Student: How does an antibody grip a surface where hydrophobic side chains lie among charged and polar ones? That is the problem posed by the helices and loop of this site, on a DUF86 domain-containing protein from Rhizobiaceae.

The target is: MTADRLAGYIAQMNEAALKASDFLSGMGYDAFAADERTQMAVGMTLVLIGDAAARIMQHYPDFPVEHPEIPWNKIKGMRNVVVHDYYELDLPVVFETVQKALPDLVIQLDALRHWRPQGE

The starting antibody Fv is: VH: QLQLQESGPGLVKPSETLTLTCTVSGGSVNTPYEFWVWIRQPPGKGLEWIGHIGSVEYPVYNPSLKSRVTVSVDTSKNQFSLKLNSVAATDTALYYCARLIIDFDIAAFDIWGQGTLVTVSS VL: QSALTQPASVSGSPGQSITISCTGTSSDTMNRRFISWYQQHPGKAPELMIYKASERPSGVSDRFSGSKSGNTASLTISGLQAEDEADYYCSSKAKNSRLVFGGGTKLTVL

The predicted pose of the binder on its target:
């Protein structure tokens, strides 16, 4: 039960990151800034990524130490994507996150999906 | 080490366009969560944020200047620029470029250029 | 007019502690999570002293501390020294990705 929880959090991060990229596929910033539905959907994907990272850091504190290539604190911060008024998003930061940060994260998470604990 | 250097004219005539360039060395203008900002300080007065731009090239401007200002990035030269149209004597100031770190937890101007004085005079 | 209010000046004697306040007019003009403080000596560029309301960058003396309460942030300088004489600015992120500076506070030592 507990060993599968870590894999579940990693899967949640990976699936949400892929959804964020899919939602923005073929969309430039101006189109994103005009599309409130996509903004909300992407915002939710960032909350899911950040929540899973926070739970990994809390319940599996050795795992972030073993995987420093992943910027755990920065990813955990994605839970704070909504600032003021429940629905205010910093759209340049959100768009930059999906376009510039999440592609690397997906590669790193895919490598972890094949990871098997061998004493770690 | 990351360094910023402003360049441009020190004297601009009224009604003309002020153009300033900031050269970034020891880092890249195309780095996530690093935004490139222009700030000015009129003689004897406080700091005023003009605008900033990130790697996605969406600028954010001070509403009081928005109609006259353009901020842009040239990734091939690792530079970013300020254009301020229709300058007047009140645009005389020390102009800084700076790096702004923004993510979901931080917003801070952590590295500054030395500043360049621009005087608007005929 | 600045959306962040700072006192125009404060003063203290060497060895004392002083506090500089920064007050927003509303949450739309100030987010307490994004408070930062800058020190500017005459003829020099500003230098980041505090970010995230209370964090110090590497190389900044632990005599500088930041705090927040309600719609007010505070910079405290303990063990005041002559080189602390400077202008101090607070900054925050406002609504719609805007950035704002306080009007600045001139600190005089002695």

Tutor: It has to cover the greasy parts without leaving buried polar groups unpaired. All structures here are modelled, and their binding outcomes are predicted, not measured. Numbering is sequential along each chain, with no antibody scheme. Each variant is built on and compared with the template, the best design so far.

Student: In heavy-chain CDR-H1, Thr31 grazes target Glu96, while Tyr33 hydrogen-bonds to target Glu96 and Thr97 and rests against Ala101. Do T31K and Y33I together weaken predicted binding?

Tutor: Yes, they do. Both new residues only brush Glu96, the pose shifts, and heavy-chain Asp105 loses its hydrogen bond to target Asn80. Losing the tyrosine's ring and hydroxyl is a plausible cause, though the edits are not separated.

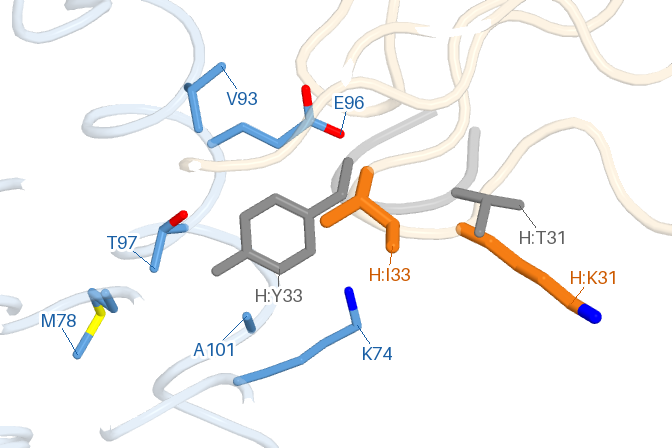
Heavy-chain Y33I and T31K near target Glu96, Thr97 and Ala101, with old side chains gray, new ones orange and target residues blue. In every panel, a dashed line is a polar contact in that particular model; the discussion ignores those that don't recur across predictions.

Student: Heavy-chain Tyr58 in CDR-H2 lies against target Tyr29, and light-chain Lys95 in CDR-L3 against target Glu88. Is Y58M with K95R likely to harm binding?

Tutor: No, it is predicted to be neutral, so the template stays. Met58 reaches target Tyr29, Pro92, Phe95 and Glu96, and Arg95 meets target Tyr86, hydrogen-bonding to its backbone. Wider contact does not guarantee a better design.

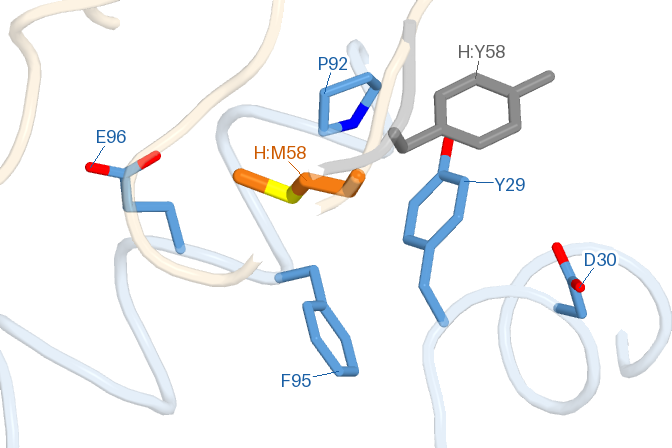
Heavy-chain Y58M beside target Tyr29, Pro92, Phe95 and Glu96.

Student: True or false: heavy-chain Y58I, replacing that same neighbor of target Tyr29, would favor binding.

Tutor: True, by prediction, and this becomes the template. Ile58 still touches Tyr29, while light-chain Asn96 gains contact with target Pro92 and a hydrogen bond to the Leu91 backbone. Perhaps a compact, branched side chain lets the antibody settle in a way the longer tyrosine and methionine do not.

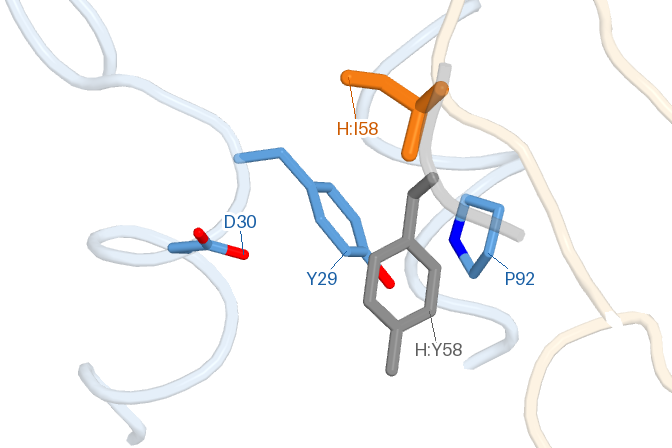
Heavy-chain Y58I with target Tyr29, Asp30 and Pro92.

Student: Heavy-chain Phe104 in CDR-H3 nestles among target Leu46, Gly77, Met78, Val81, Val93, Val94 and Thr97. Light-chain Arg33 in CDR-L1 skims target Asn80 and His84. Can I order F104I with R33Q without worrying about losing binding?

Tutor: No, predicted binding drops sharply. Ile104 touches only Met78, Asn80 and Val81, and Gln33 hardly meets Asn80. Isoleucine, short and branched near the backbone, probably cannot fill this largely hydrophobic pocket.

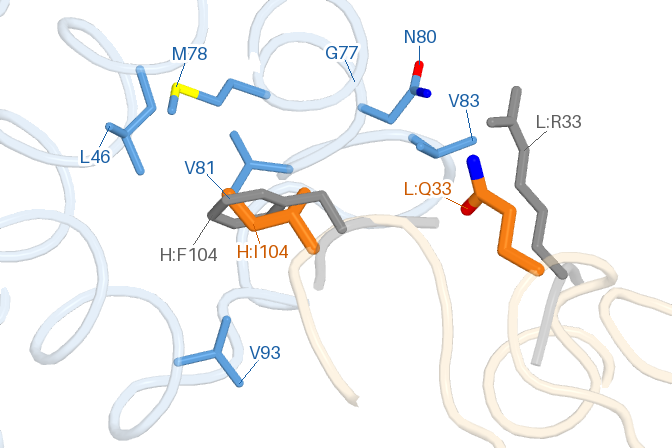
Heavy-chain F104I and light-chain R33Q with target Leu46, Met78, Asn80, Val81 and Val93.

Student: Would you expect light-chain R33N, giving up arginine's faint contact with target Asn80 and His84, to loosen the hold?

Tutor: No, the modelled hold is about the same. Asn33 finds no lasting partner, which suggests the arginine contributes little in this template.

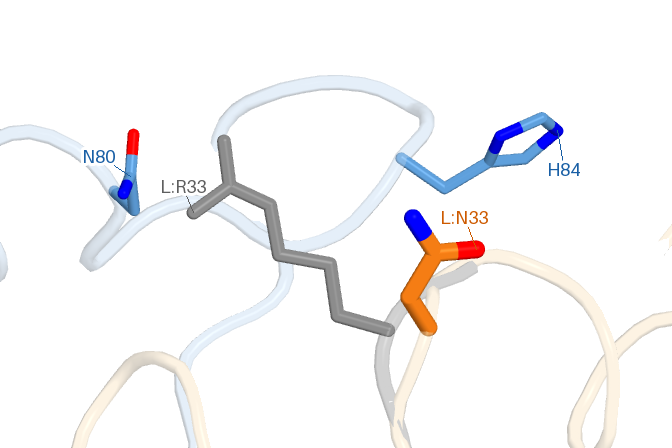
Light-chain R33N near target Asn80 and His84.

Student: Heavy-chain Asp103 in CDR-H3 forms a salt bridge with target Lys74, and light-chain Lys93 in CDR-L3 forms one with target Asp90. Does D103I with K93R weaken binding?

Tutor: Yes, the predicted loss is large. Arg93 keeps its bridge, but Ile103 merely leans on Lys74, and heavy-chain Tyr33 loses its hydrogen bonds to the target. The likelier culprit is a hydrocarbon standing where the lysine had a countercharge, although bulkier Arg93 could contribute.

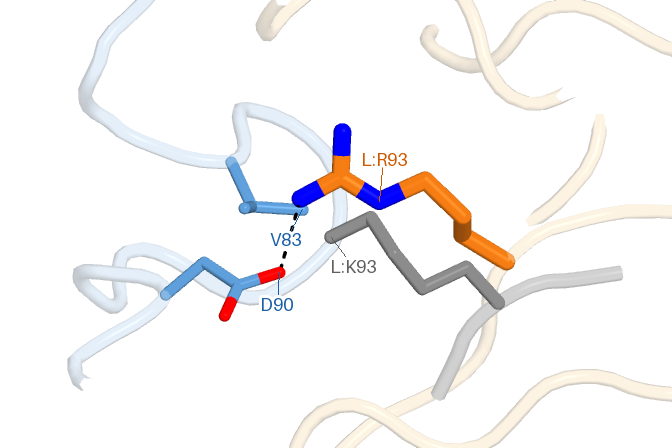
Light-chain K93R with target Val83 and Asp90.

Student: Back in the pocket lined by target Leu46, Met78 and the valines, is heavy-chain F104M likely to be harmful?

Tutor: No, it is expected to be neutral, and the template keeps phenylalanine. Met104 misses target Leu46 and Thr97 but, unlike isoleucine, reaches Val93 and Val94. A long, flexible hydrophobe seems able to replace the ring. Heavy-chain Tyr33 loses its hydrogen bonds here too, while others form elsewhere, so that loss need not be costly.

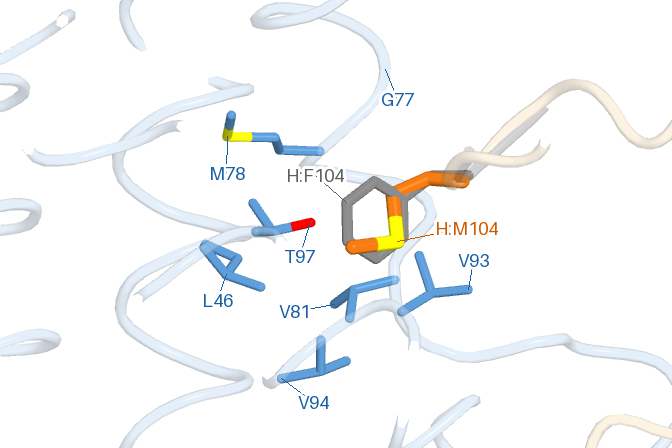
Heavy-chain F104M among target Leu46, Met78, Val81, Val93 and Val94.

Student: True or false: heavy-chain D103Q with F104L, changing both the partner of target Lys74 and the pocket residue, would favor binding.

Tutor: False; it is predicted to disfavor binding strongly. The antibody's placement is too uncertain for contacts to be read. Removing the charge while reshaping the pocket residue may undermine CDR-H3, but neither edit can be singled out.

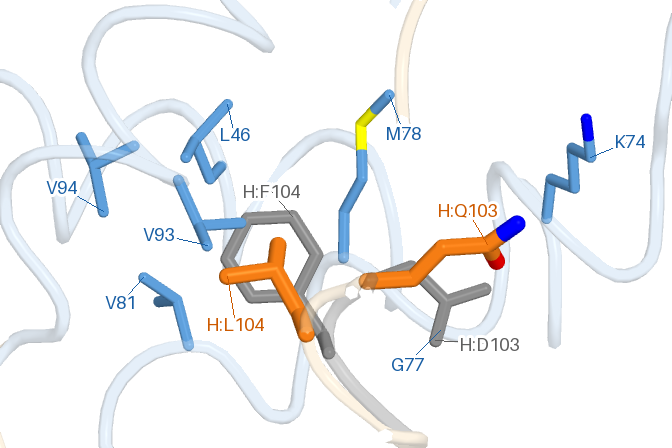
Heavy-chain F104L and D103Q with target Leu46, Lys74, Met78 and Val93.

Student: Light-chain Arg32 in CDR-L1 has no consistent contact with the target. Could I safely order R32K?

Tutor: Yes, binding is expected to hold steady. Lys32 has no regular partner either, as fits a conservative swap away from the main contacts. The template is unchanged.

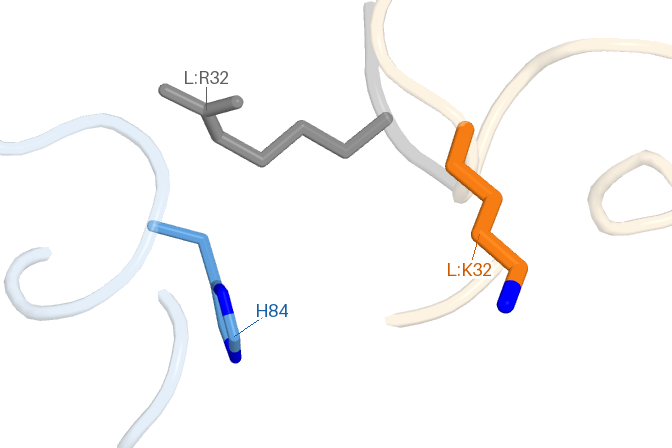
Light-chain R32K with target His84.

Student: Heavy-chain Gly54 in CDR-H2 just reaches target Glu96. Would you expect G54F to loosen the hold when paired with heavy-chain D103P, at the bridge to target Lys74?

Tutor: Yes, the modelled hold loosens greatly. Phe54 presses on Glu96, Pro103 scarcely meets Lys74, and heavy-chain Tyr33 again loses its hydrogen bonds. Each variant so far lacking Asp103 fares badly, which points to the salt bridge, but each carries a second edit. Here proline may also distort the loop, or the new ring may crowd its neighbors.

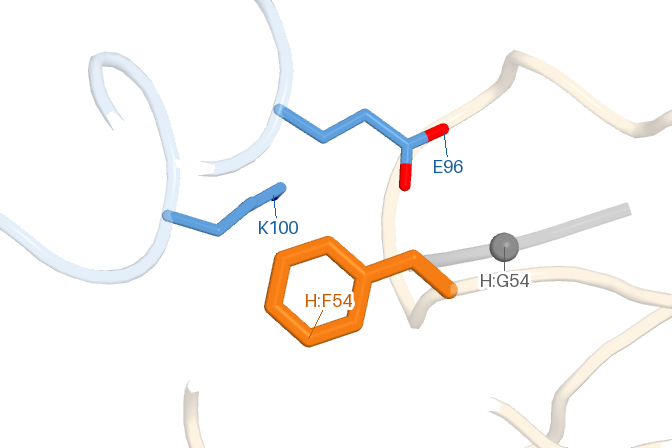
Heavy-chain G54F beside target Glu96 and Lys100.

Student: In this template, heavy-chain Tyr33 contacts target Lys74, Thr97 and Ala101 alongside its hydrogen bonds, and heavy-chain Val60 in CDR-H2 sits against target Pro92. Do Y33G and V60E weaken binding?

Tutor: Yes, severely, according to the prediction. Gly33 retains only the backbone hydrogen bond to target Glu96, and Glu60 makes just glancing contact with target Tyr29 and Pro92. Deleting a ring and putting a charge by a nonpolar patch could both be costly.

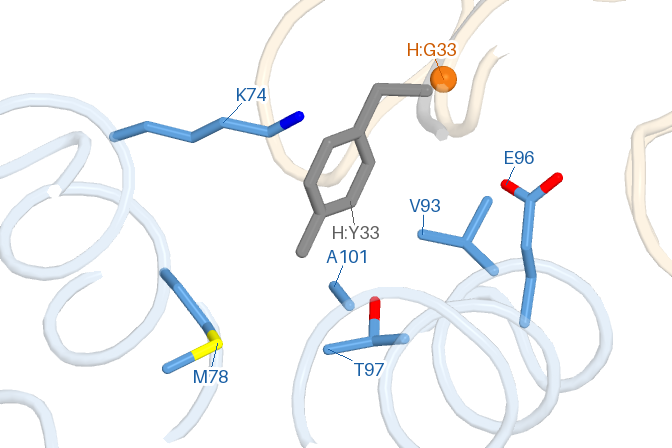
Heavy-chain Y33G with target Lys74, Glu96, Thr97 and Ala101.

Student: Is light-chain R33S, shrinking the residue that skims target Asn80 and His84, likely to do harm?

Tutor: No, it is predicted to be neutral. Ser33 makes no persistent contact, so, like asparagine, it apparently gives up little.

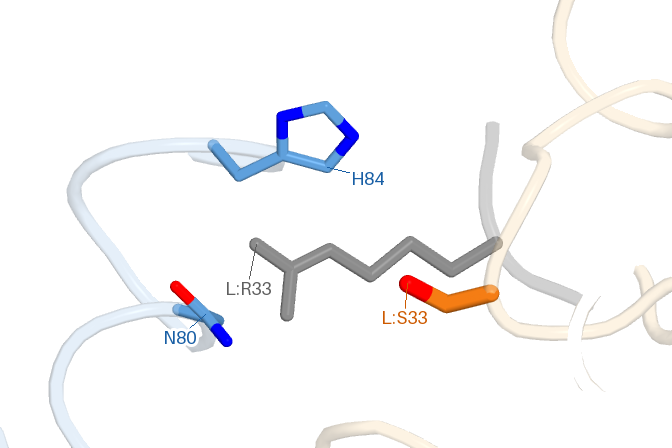
Light-chain R33S near target Asn80 and His84.

Student: True or false: light-chain R33Q alone, at that same marginal contact, would favor binding.

Tutor: False; computed binding is essentially unaffected, and the template keeps arginine. Gln33 only brushes target Asn80. This implicates heavy-chain F104I in the large loss when those edits are paired.

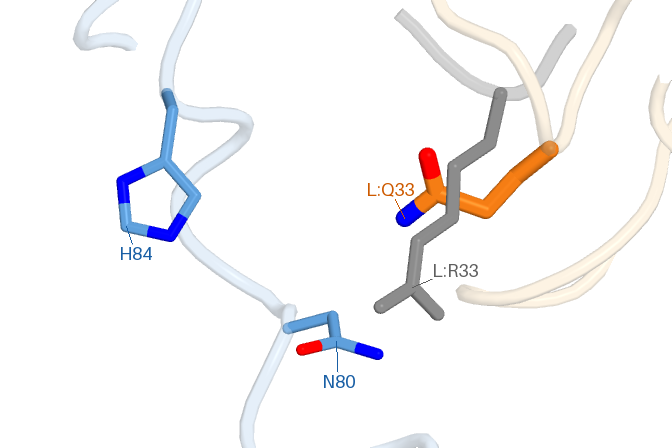
Light-chain R33Q near target Asn80 and His84.

Student: Heavy-chain Phe35 in CDR-H1 rests on target Glu96, while light-chain Arg32 still lacks a stable partner. Can I order F35W with R32E without fear of losing binding?

Tutor: Yes, binding is predicted to improve, and both edits enter the template. Trp35 covers target Pro92 as well as Glu96 and hydrogen-bonds to the latter. Light-chain Arg33 also gains a hydrogen bond to the backbone of target Asn80. Tryptophan's larger ring and NH donor plausibly suit this mixed patch. Glu32 has no steady contact, but its reversed charge could act indirectly.

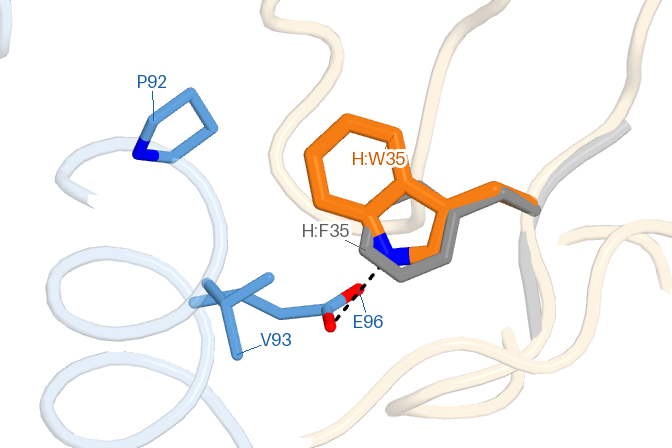
Heavy-chain F35W with target Pro92, Val93 and Glu96.

Student: Heavy-chain Pro32 in CDR-H1 touches target Lys100, and light-chain Ala94 in CDR-L3 has no regular target contact. Would you expect P32V with A94L to loosen the hold?

Tutor: No, the predicted hold tightens, and both are kept. Val32 contacts target Glu96 as well as Lys100. Leu94 grazes target Tyr86 and Glu88, and neighboring light-chain Lys93 now nestles against target Asp90. Small packing gains on either chain may explain it, but the credit cannot be divided.

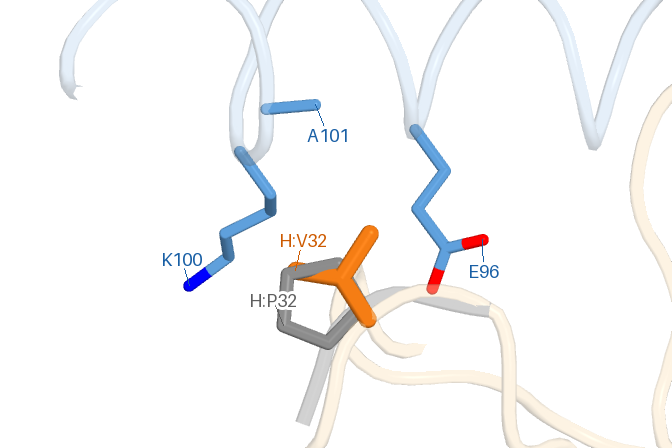
Heavy-chain P32V with target Glu96, Lys100 and Ala101.

Student: Which design comes out best overall?

Tutor: That one, and its predicted binding is far better than the start's, with a confidently modelled interface. It carries heavy-chain P32V, F35W and Y58I and light-chain R32E and A94L.

Its sequence is: VH: QLQLQESGPGLVKPSETLTLTCTVSGGSVNTVYEWWVWIRQPPGKGLEWIGHIGSVEIPVYNPSLKSRVTVSVDTSKNQFSLKLNSVAATDTALYYCARLIIDFDIAAFDIWGQGTLVTVSS VL: QSALTQPASVSGSPGQSITISCTGTSSDTMNERFISWYQQHPGKAPELMIYKASERPSGVSDRFSGSKSGNTASLTISGLQAEDEADYYCSSKLKNSRLVFGGGTKLTVL

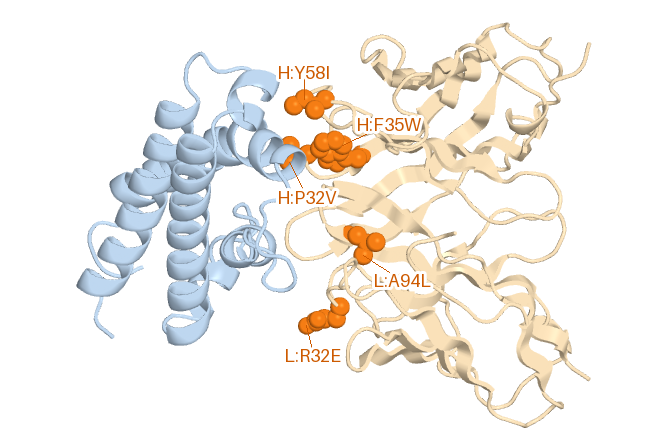
The whole final complex, with the target pale blue, the binder pale orange and side chains that differ from the start as orange spheres.

Student: So what does this target want from a binder?

Tutor: In the heavy chain, the predictions favor phenylalanine or methionine at 104 to reach into the hydrophobic pocket, aspartate at 103 opposite target Lys74, and tyrosine at 33 by target Thr97. They favor compact isoleucine at 58 against target Tyr29. The best design also surrounds target Pro92 and Glu96 with heavy-chain Trp35, Val32 and Val60, though support for these, as for Asp103 and Tyr33, comes from paired edits.

On the light chain, Lys93 and Ser97 give target Asp90 polar partners, while positions 32 and 33 tolerate the polar replacements tried. The predictions argue against isoleucine at heavy-chain 104 and, less certainly, against removing that chain's charge at 103, stripping its ring at 33 or adding a charge at 60.